An arginine on one strand of the target, next to a patch of threonine and valine side chains, offers a binder both a charge to pair with and a surface to pack against. The target is a peptidase A4 family protein from an unclassified Pseudonocardia, possibly just one domain of it. The binder is an 87-residue minibinder with three helices.

Target sequence: MVLAVVAVVFTPVPAHAEGARQDGPAGPPFSVDGGNWSGYVVTGSGFRSVSARWTVPDVACTAGATPFAPWVGIDGYGSSTVQQTGVATTCVGGEPVHRAWFEIAPAPAVYHSMTVRTGDEIAAEVVRSGDAYTMTIRNLTRGDSRSVVRTHAGANVSAEVVLEAQQGAFPRFGSVRFTGATVDGESMGARSATAIDATDGKGFMTATGRMSGDAFTIRQLRG

Starting binder: FFWFFSRRGRKGSPKGRRKRLKARLKVLLQQLIVLIQELAEVLQEMANQDDNNEEEREAKIEEIKDLLPQIILVIIEIFEVLQEMAQ

A model of the two together, with the target as the first chain:
């Protein structure tokens, strides 16, 4: 597969790309260096919405485990602010603590008082109307929802469904499957989304799988 | 998410950094207040419960098990911000 080589040449915006990952069986690698993000990104202009669903992963909180977060957002891939909402997981006393939040980075994250447990089904979306961003997160398992509107002059040049290594590494999470990955009302697969994977000094930490329709899985490579 | 892009060599002014830390501290304190109020409500409900309902008591214990780790985490994050502000 030749597609990944061309895409890498056109993406200087991701930090210091370690170069294109080479293709494996069934073709070349199609993921590029995502810094501390893994998942899918669409670049362009004028994005109005992004949404996805996932199940809160069963995290093994081993010694030294660091926090991570699945989330959806507009901006941040090639721009200075990120309108986002998702669920962050931090290990406390050997147990995962999951917190739903919203944020327009670099302003501080604001955590909801929503209960989130391992195995809960989450739906998240960011919707823009003019300069108003509505960041909604729902716990479908428990029937709970939070929605916050913020006025912000965003760039609207990327839309993403990602897993973030908040301190540059992942705890043992296994995998996360995203479904309903949608940008401006269309599946991300229909929008020529770019697969990205988080890296450290040893290479890629995750493998973002091929999108099938509006679904994809991020698998942990080292753990 | 103060370290959202920290590994990418982000630099800001000392005044801008302190402003961001103060904003973070304010948000964390507000979250702590909400969590403590929710814990107080659960504890008050337990104090008013009929002692014979084991299932109801176990449900309230599970609510406390959800709340306490969140409270502990917010307190840890507050200490981290205060430590960074002291630098």
């Amino acid at each position: 597969m030749v597609l990944a080589v061309v895409a890498v040449v056109f993406t200087p915006v991701p930090a210091h790309a370690e170069g294109a990952r080479q293709d494996g069986p069934a073709g070349p690698p199609f993921s590029v260096d995502g810094g501390n993000w893994s998942g899918y990104v669409v670049t362009g202009s004028g994005f109005r919405s992004v949404s996805a669903r996932w199940t809160v992963p069963d995290v093994a909180c081993t010694a030294g485990a660091t926090p991570f977060a699945p989330w959806v957002g507009i901006d941040g891939y090639g721009s200075s602010t990120v309108q986002q909402t998702g669920v962050a997981t931090t290990c406390v006393g050997g147990e995962p603590v999951h917190r739903a939040w919203f944020e327009i980075a670099p302003a501080p994250a604001v955590y909801h008082s929503m209960t989130v447990r391992t195995g809960d089904e989450i739906a998240a979306e960011v919707v823009r109307s003019g300069d108003a961003y509505t960041m909604t997160i729902r716990n479908l398992t428990r029937g709970d929802s939070r929605s916050v509107v913020r006025t912000h002059a965003g760039a609207n040049v990327s839309a993403e469904v990602v897993l973030e290594a908040q301190q540059g590494a992942f705890p043992r999470f296994g995998s996360v499957r995203f479904t309903g990955a949608t940008v401006d009302g269309e599946s991300m697969g229909a929008r020529s989304a770019t697969a990205i994977d988080a890296t450290d000094g040893k290479g890629f930490m995750t493998a973002t799988g091929r999108m099938s329709g509006d679904a994809f899985t991020i698998r942990q490579l080292r753990g | 998410f103060f370290w959202f892009f920290s590994r990418r060599g982000r630099k800001g002014s000392p005044k801008g950094r302190r402003k961001r830390l103060k904003a973070r501290l304010k948000v964390l304190l507000q979250q702590l207040i909400v969590l403590i109020q929710e814990l107080a409500e659960v504890l008050q409900e337990m104090a008013n419960q009929d002692d014979n309902n084991e299932e109801e008591r176990e449900a309230k214990i599970e609510e406390i098990k959800d709340l306490l780790p969140q409270i502990i985490l917010v307190i840890i994050e507050i200490f981290e911000v205060l430590q960074e502000m002291a630098q």

All the structures and outcomes here are computed predictions about the interface, and none is measured. Each trial mutates the baseline, the best binder so far, and is compared with it.

## Trial 1: L73M

Does L73M help, hurt or make no difference? It is predicted to hurt badly. Leu73, on the binder's third helix, packs against the target's Thr90, Val92, Val97 and Arg99. With methionine, no reliable binding arrangement emerges. Both side chains are hydrophobic, so this patch may prefer leucine's compact, branched shape to a longer, more flexible one. The baseline stays.

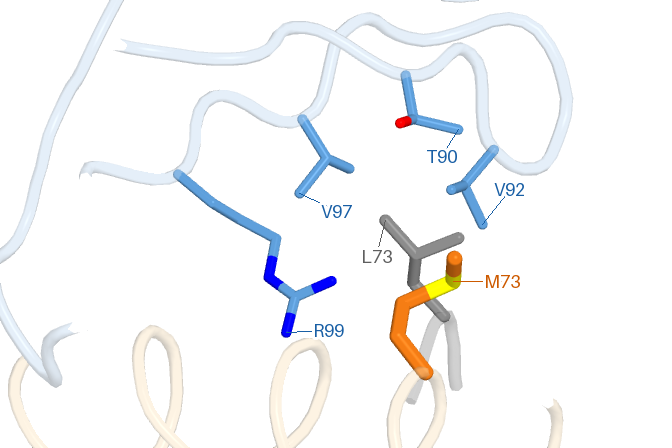
L73M beside target Thr90, Val92, Val97 and Arg99, with the old side chain gray, the new one orange and target residues blue. Throughout, dashed lines are the polar contacts of just the one model drawn; some don't hold up in repeat predictions, and the text doesn't count them.

## Trial 2: R7L and E62L

Do R7L and E62L make the binder stickier? No, it is predicted to be far less sticky. Binder Arg7, on the first helix, has no consistent partner, and Glu62, on the third, only grazes target Arg117. With two charges replaced by leucines, the binder cannot be placed with confidence. These sparse contacts do not explain the loss, and neither mutation is kept.

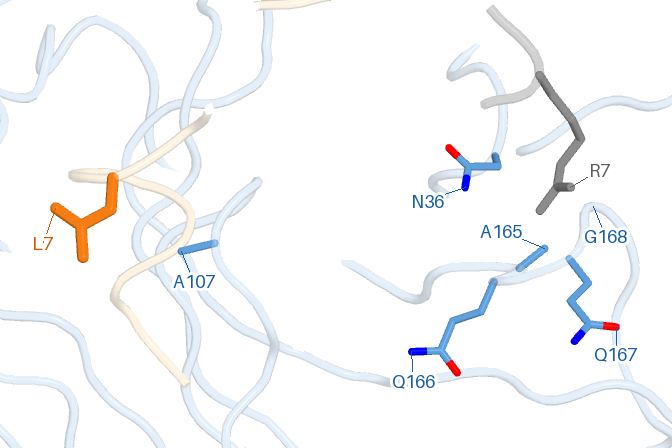
R7L overlaid on the earlier pose, near target Asn36, Ala107 and Gln166.

## Trial 3: F1M

What happens to binding with F1M? Predicted binding is roughly unchanged. Phe1, at the binder's tip, rests against target Gln166. Methionine keeps that contact in a shifted pose, adding packing on target Trp101 and a backbone hydrogen bond to Gln84. The extra contacts bring no clear gain, so Phe1 stays.

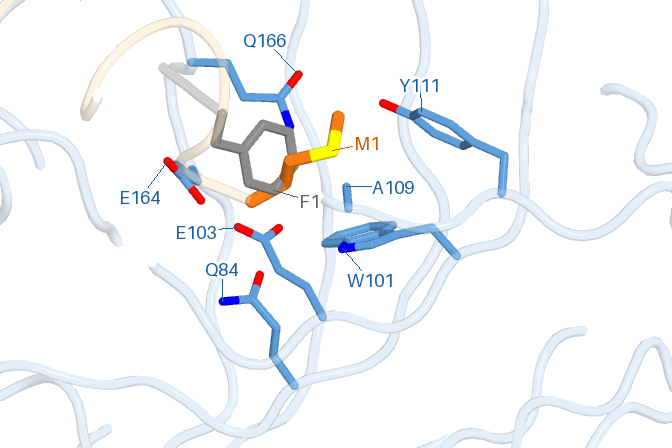
F1M near target Gln84, Trp101 and Gln166, with the old binder overlaid on the new pose.

## Trial 4: R20Y and Q31N

Would R20Y and Q31N compromise the binder's hold? Unlikely; the predicted hold tightens greatly. Both lie on the binder's second helix. Arg20 has no lasting contact, whereas tyrosine packs on target Pro108, and aromatic rings often sit well against proline. Gln31 packs on target Tyr111, which the shorter asparagine only brushes. The pose also moves, and the gain cannot be assigned to either mutation alone. Both enter the baseline.

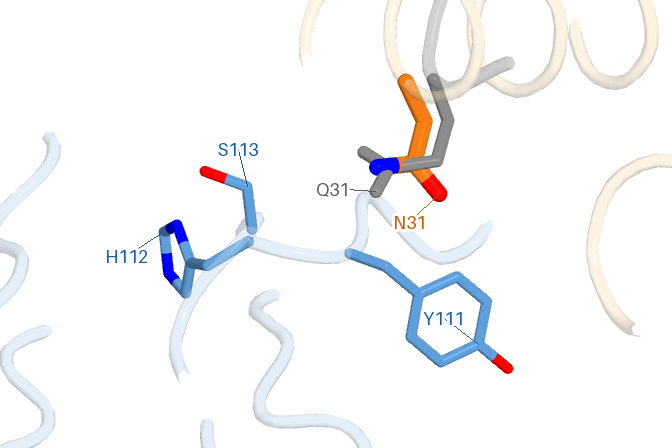
Q31N beside target Tyr111, His112 and Ser113.

## Trial 5: L73P and Q83P

May I ask whether L73P with Q83P is bad news for binding? Yes, the prediction is very bad news. Binder Leu73 fills the patch around target Val92 and Val97, while Gln83 just skims target Leu3. The variant has no dependable pose. Proline cannot donate a backbone hydrogen bond, so two of them may distort the third helix, besides removing the leucine's packing. Both are discarded.

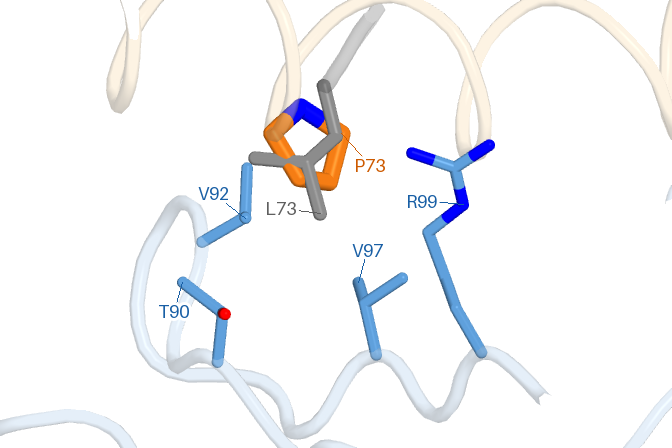
L73P beside target Thr90, Val92, Val97 and Arg99.

## Trial 6: L35F and V81I

Do L35F and V81I help, hurt or make no difference? They are predicted to hurt badly. On the binder's second helix, either side chain at position 35 packs on target Ser113. On the third, neither one at 81 has a steady partner.

The binder shifts, and its Tyr20 leaves target Pro108. Binder Asn31 gains a hydrogen bond to the backbone of target Tyr111, while binder Glu80 packs on target Leu3 and bonds to the backbone of Ala4. The added bulk may force a poorer fit that these new contacts cannot offset. The baseline stands.

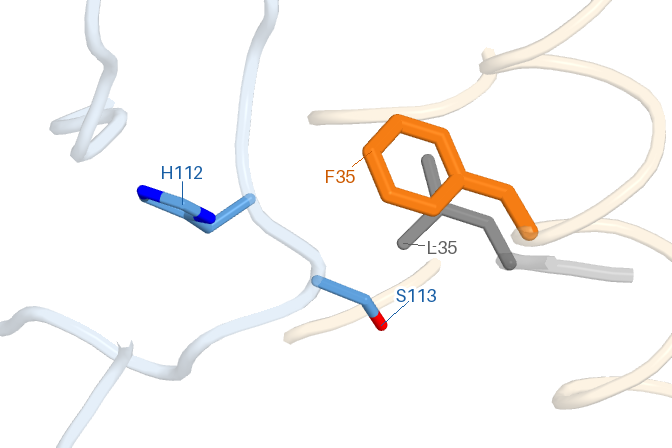
L35F beside target His112 and Ser113.

## Trial 7: R8M and L73A

Do R8M and L73A make the binder stickier? No, the modelled binder is much less sticky, with no trustworthy pose. Arg8, on the binder's first helix, has no regular contact to lose. Alanine at 73 offers only a methyl group to the patch that leucine fills, making it the likelier cause, though the pairing leaves this unproven. Neither is kept.

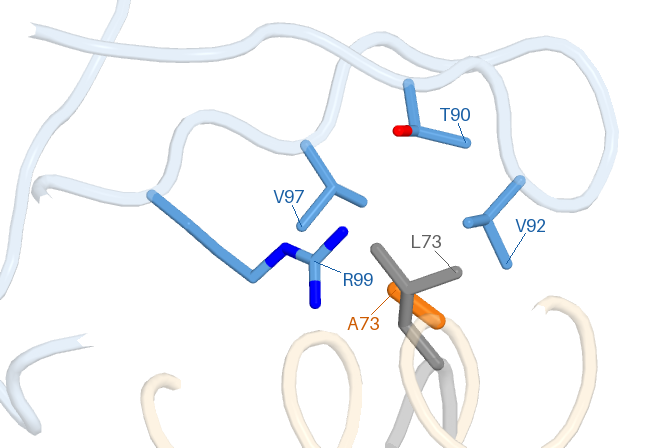
L73A beside target Thr90, Val92, Val97 and Arg99.

## Trial 8: E62Q

What happens to binding with E62Q? Predicted binding improves. In the current baseline, binder Glu62 forms a salt bridge with target Arg117. Glutamine, similar in size but neutral, packs against that arginine in an adjusted pose. Binder Asp66 also pairs with Arg117, so a second negative charge may be unnecessary and costly to strip of water. E62Q joins the baseline.

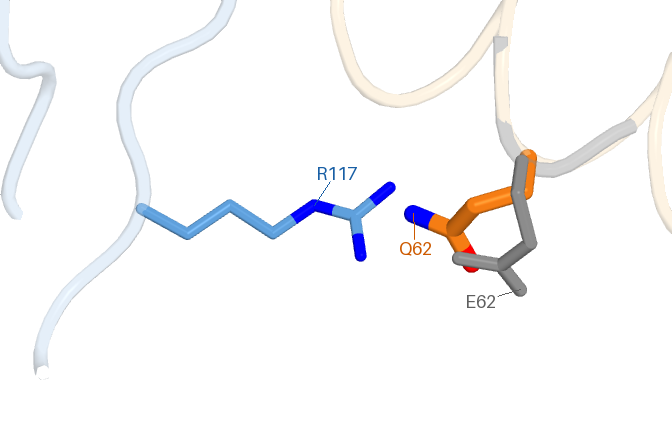
E62Q beside target Arg117.

## Trial 9: A59D

Would A59D compromise the binder's hold? Unlikely; the predicted hold stays about the same. Neither alanine nor aspartate at this third-helix position makes steady contact with the target, although the pose shifts. The new charge probably faces solvent, and Ala59 remains.

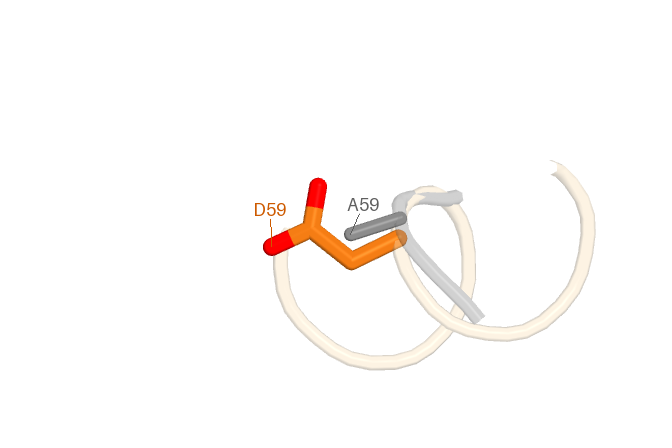
A59D, with no target residue close enough to draw.

## Trial 10: D66A

Is D66A bad news for binding? Yes, the prediction is plainly worse. Asp66, on the binder's third helix, packs on target Thr115 and forms a salt bridge with Arg117. Alanine keeps the packing but loses the bridge, and as the pose moves, binder Gln62 also loses Arg117. The aspartate appears to hold this end of the interface in place, and it stays.

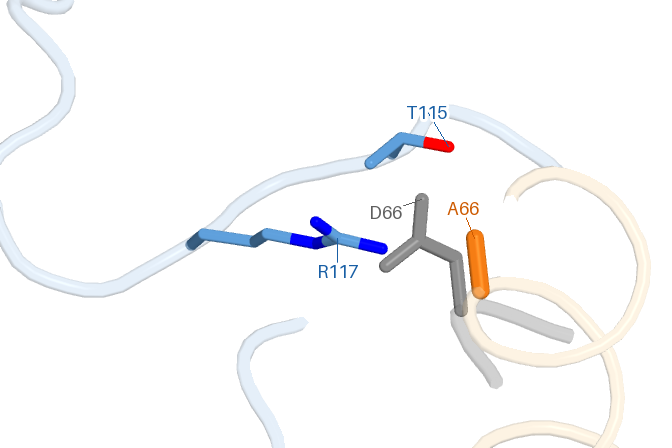
D66A beside target Thr115 and Arg117.

## Trial 11: F1M and L73A

Do F1M and L73A help, hurt or make no difference? Together they are predicted to hurt severely. Binder Phe1 now packs among target Val8, Val9, Trp101, Ala109, Glu164 and Gln166, with a backbone hydrogen bond to Gln84. Methionine holds none of these steadily in the shifted pose. Ala73 retains only target Arg99, while binder Ile76 picks up Val92.

Either loss could matter. The neutral result for F1M comes from a baseline in which Phe1 touches much less, so it may not apply here. Both mutations are dropped.

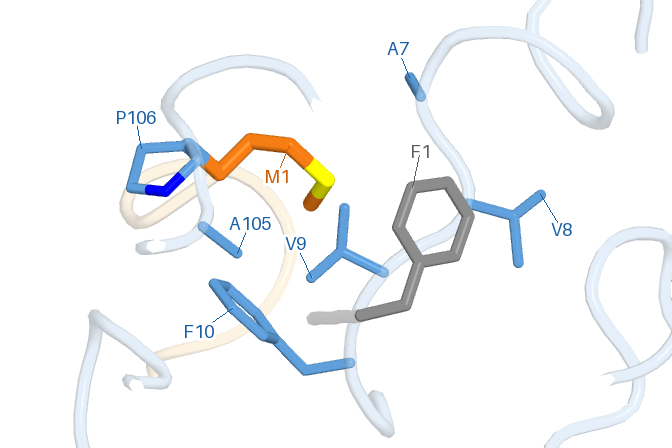
F1M near target Val8, Val9 and Phe10, with the old binder overlaid on the new pose.

## Trial 12: A23E

Does A23E make the binder stickier? No, it is predicted to be about equally sticky. Ala23, on the binder's second helix, packs on target Pro108, and so does glutamate after a shift in pose. Its carbon stem may preserve the contact while its charge points toward water. The baseline keeps alanine.

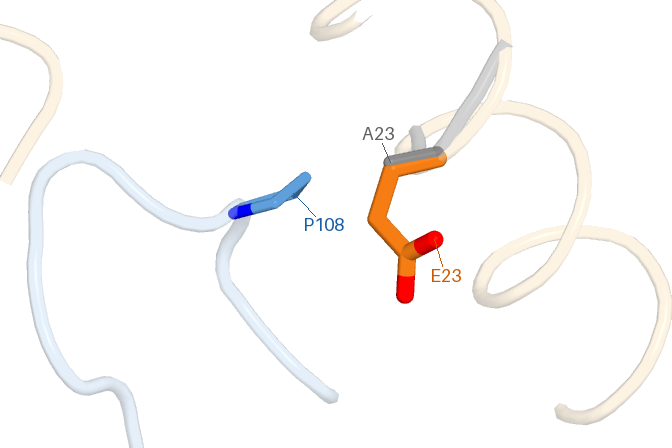
A23E beside target Pro108.

## Trial 13: P69Y

What happens to binding with P69Y? Predicted binding gets far weaker. Pro69, in the binder's third helix, sits against target Val97, and with tyrosine no convincing pose is found. The large ring may not fit, or the helix may need the local shape that proline gives it. Pro69 stays.

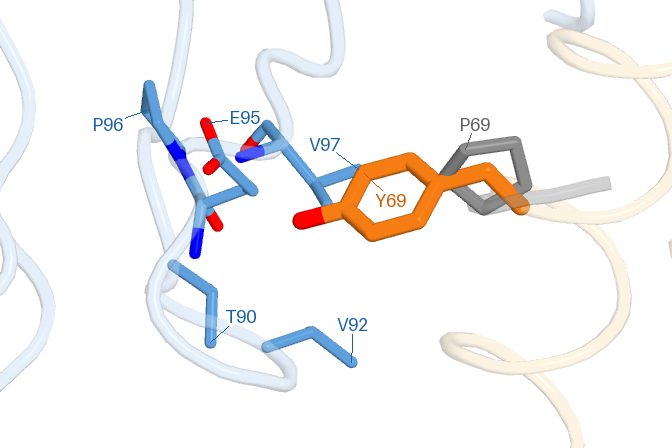
P69Y overlaid on the earlier pose, near target Thr90, Val92 and Val97.

## Trial 14: E38S

Would E38S compromise the binder's hold? Yes, the prediction is a severely weakened hold. Glu38, on the binder's second helix, hydrogen bonds to target Ser113. Serine can form such bonds too, but is probably too short here and finds no stable partner. The binder moves, and its Val27 loses target Pro108. Glu38 is retained.

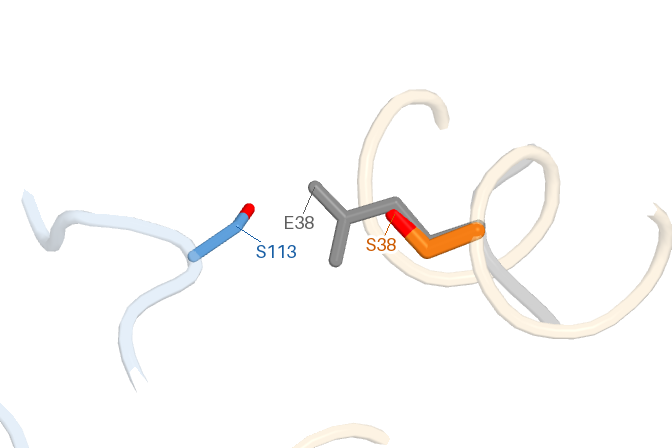
E38S beside target Ser113.

## Trial 15: F2W

Is F2W bad news for binding? In the prediction it is neither good nor bad. Phe2, on the binder's first helix, packs on target Val82 and Ala105. The larger tryptophan makes no lasting contact in the shifted pose, which suggests that this packing contributes little. The baseline is unchanged.

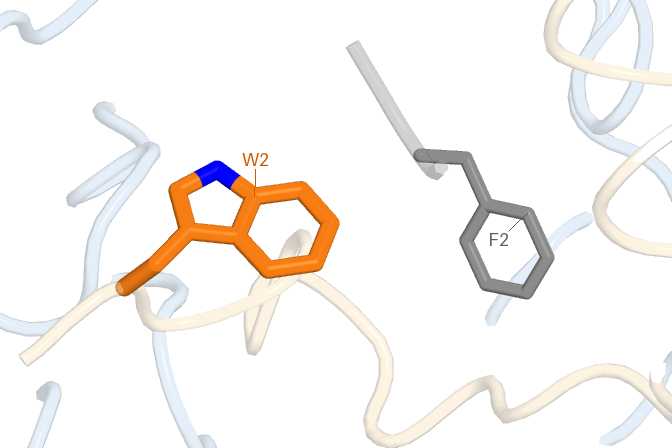
F2W with the old binder overlaid on the new pose and no target residue close enough to draw.

## Trial 16: F2H

Does F2H help, hurt or make no difference? It is predicted to be about neutral. The smaller, more polar histidine also gives up target Val82 and Ala105 as the pose shifts. Two quite different rings thus lose the same contacts at little apparent cost. Phe2 stays.

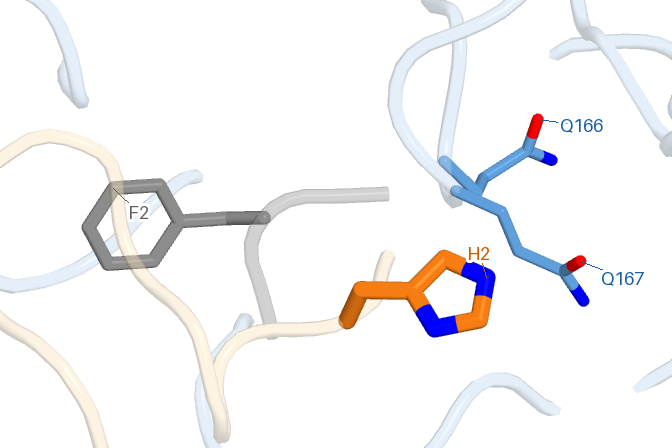
F2H near target Gln166 and Gln167, with the old binder overlaid on the new pose.

## Trial 17: Y20L

Does Y20L make the binder stickier? No, it is predicted to be less sticky. Binder Tyr20 lies against target Pro108, whereas leucine, in a shifted pose, only grazes Pro106. This single mutation shows that tyrosine contributes in this baseline, probably through its reach and flat ring. Tyr20 stays.

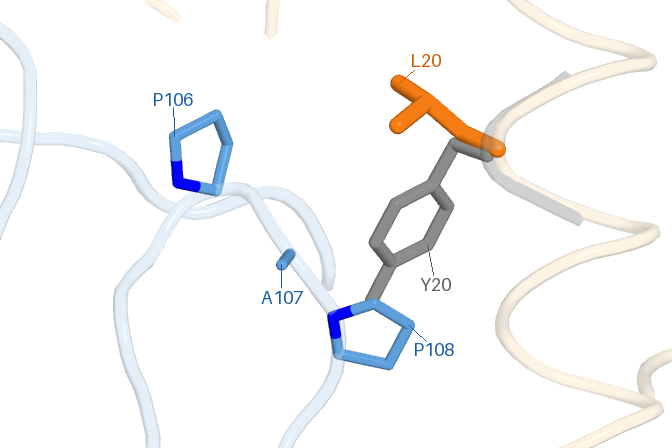
Y20L beside target Pro106, Ala107 and Pro108.

## What this target wants

The best design carries R20Y, Q31N and E62Q. Its predicted binding is far better than that of the starting binder, and its interface is modelled with confidence.

Final binder: FFWFFSRRGRKGSPKGRRKYLKARLKVLLQNLIVLIQELAEVLQEMANQDDNNEEEREAKIQEIKDLLPQIILVIIEIFEVLQEMAQ

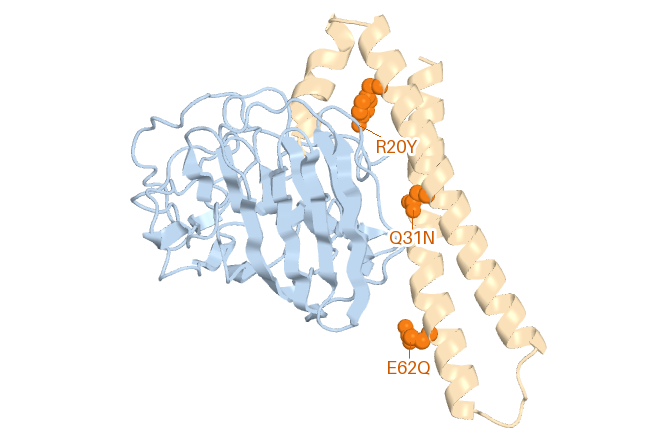
The final complex, with the target pale blue, the binder pale orange and side chains that differ from the start as orange spheres.

On the binder's third helix, the predictions favor leucine at 73 against target Thr90, Val92, Val97 and Arg99, and proline at 69 against Val97. Target Arg117 is best served by aspartate at 66 with neutral glutamine at 62. Binder Glu77 pairs with target Arg99, though no trial tests it.

On the second helix, they favor tyrosine at 20 against target Pro108 and glutamate at 38, long enough to reach target Ser113. Asn31 comes with the tyrosine, and its own effect is unknown. At the binder's tip, Phe1 is extensively packed, although its contribution in that pose is not isolated. Binder positions 2, 23 and 59 tolerate the substitutions tried.

The predictions argue against replacing Leu73, even with methionine, putting a large ring at 69, or trimming the polar side chains at 38 and 66. They also disfavor leucine at 20, paired leucines at 7 and 62, and added bulk at 35 and 81 together.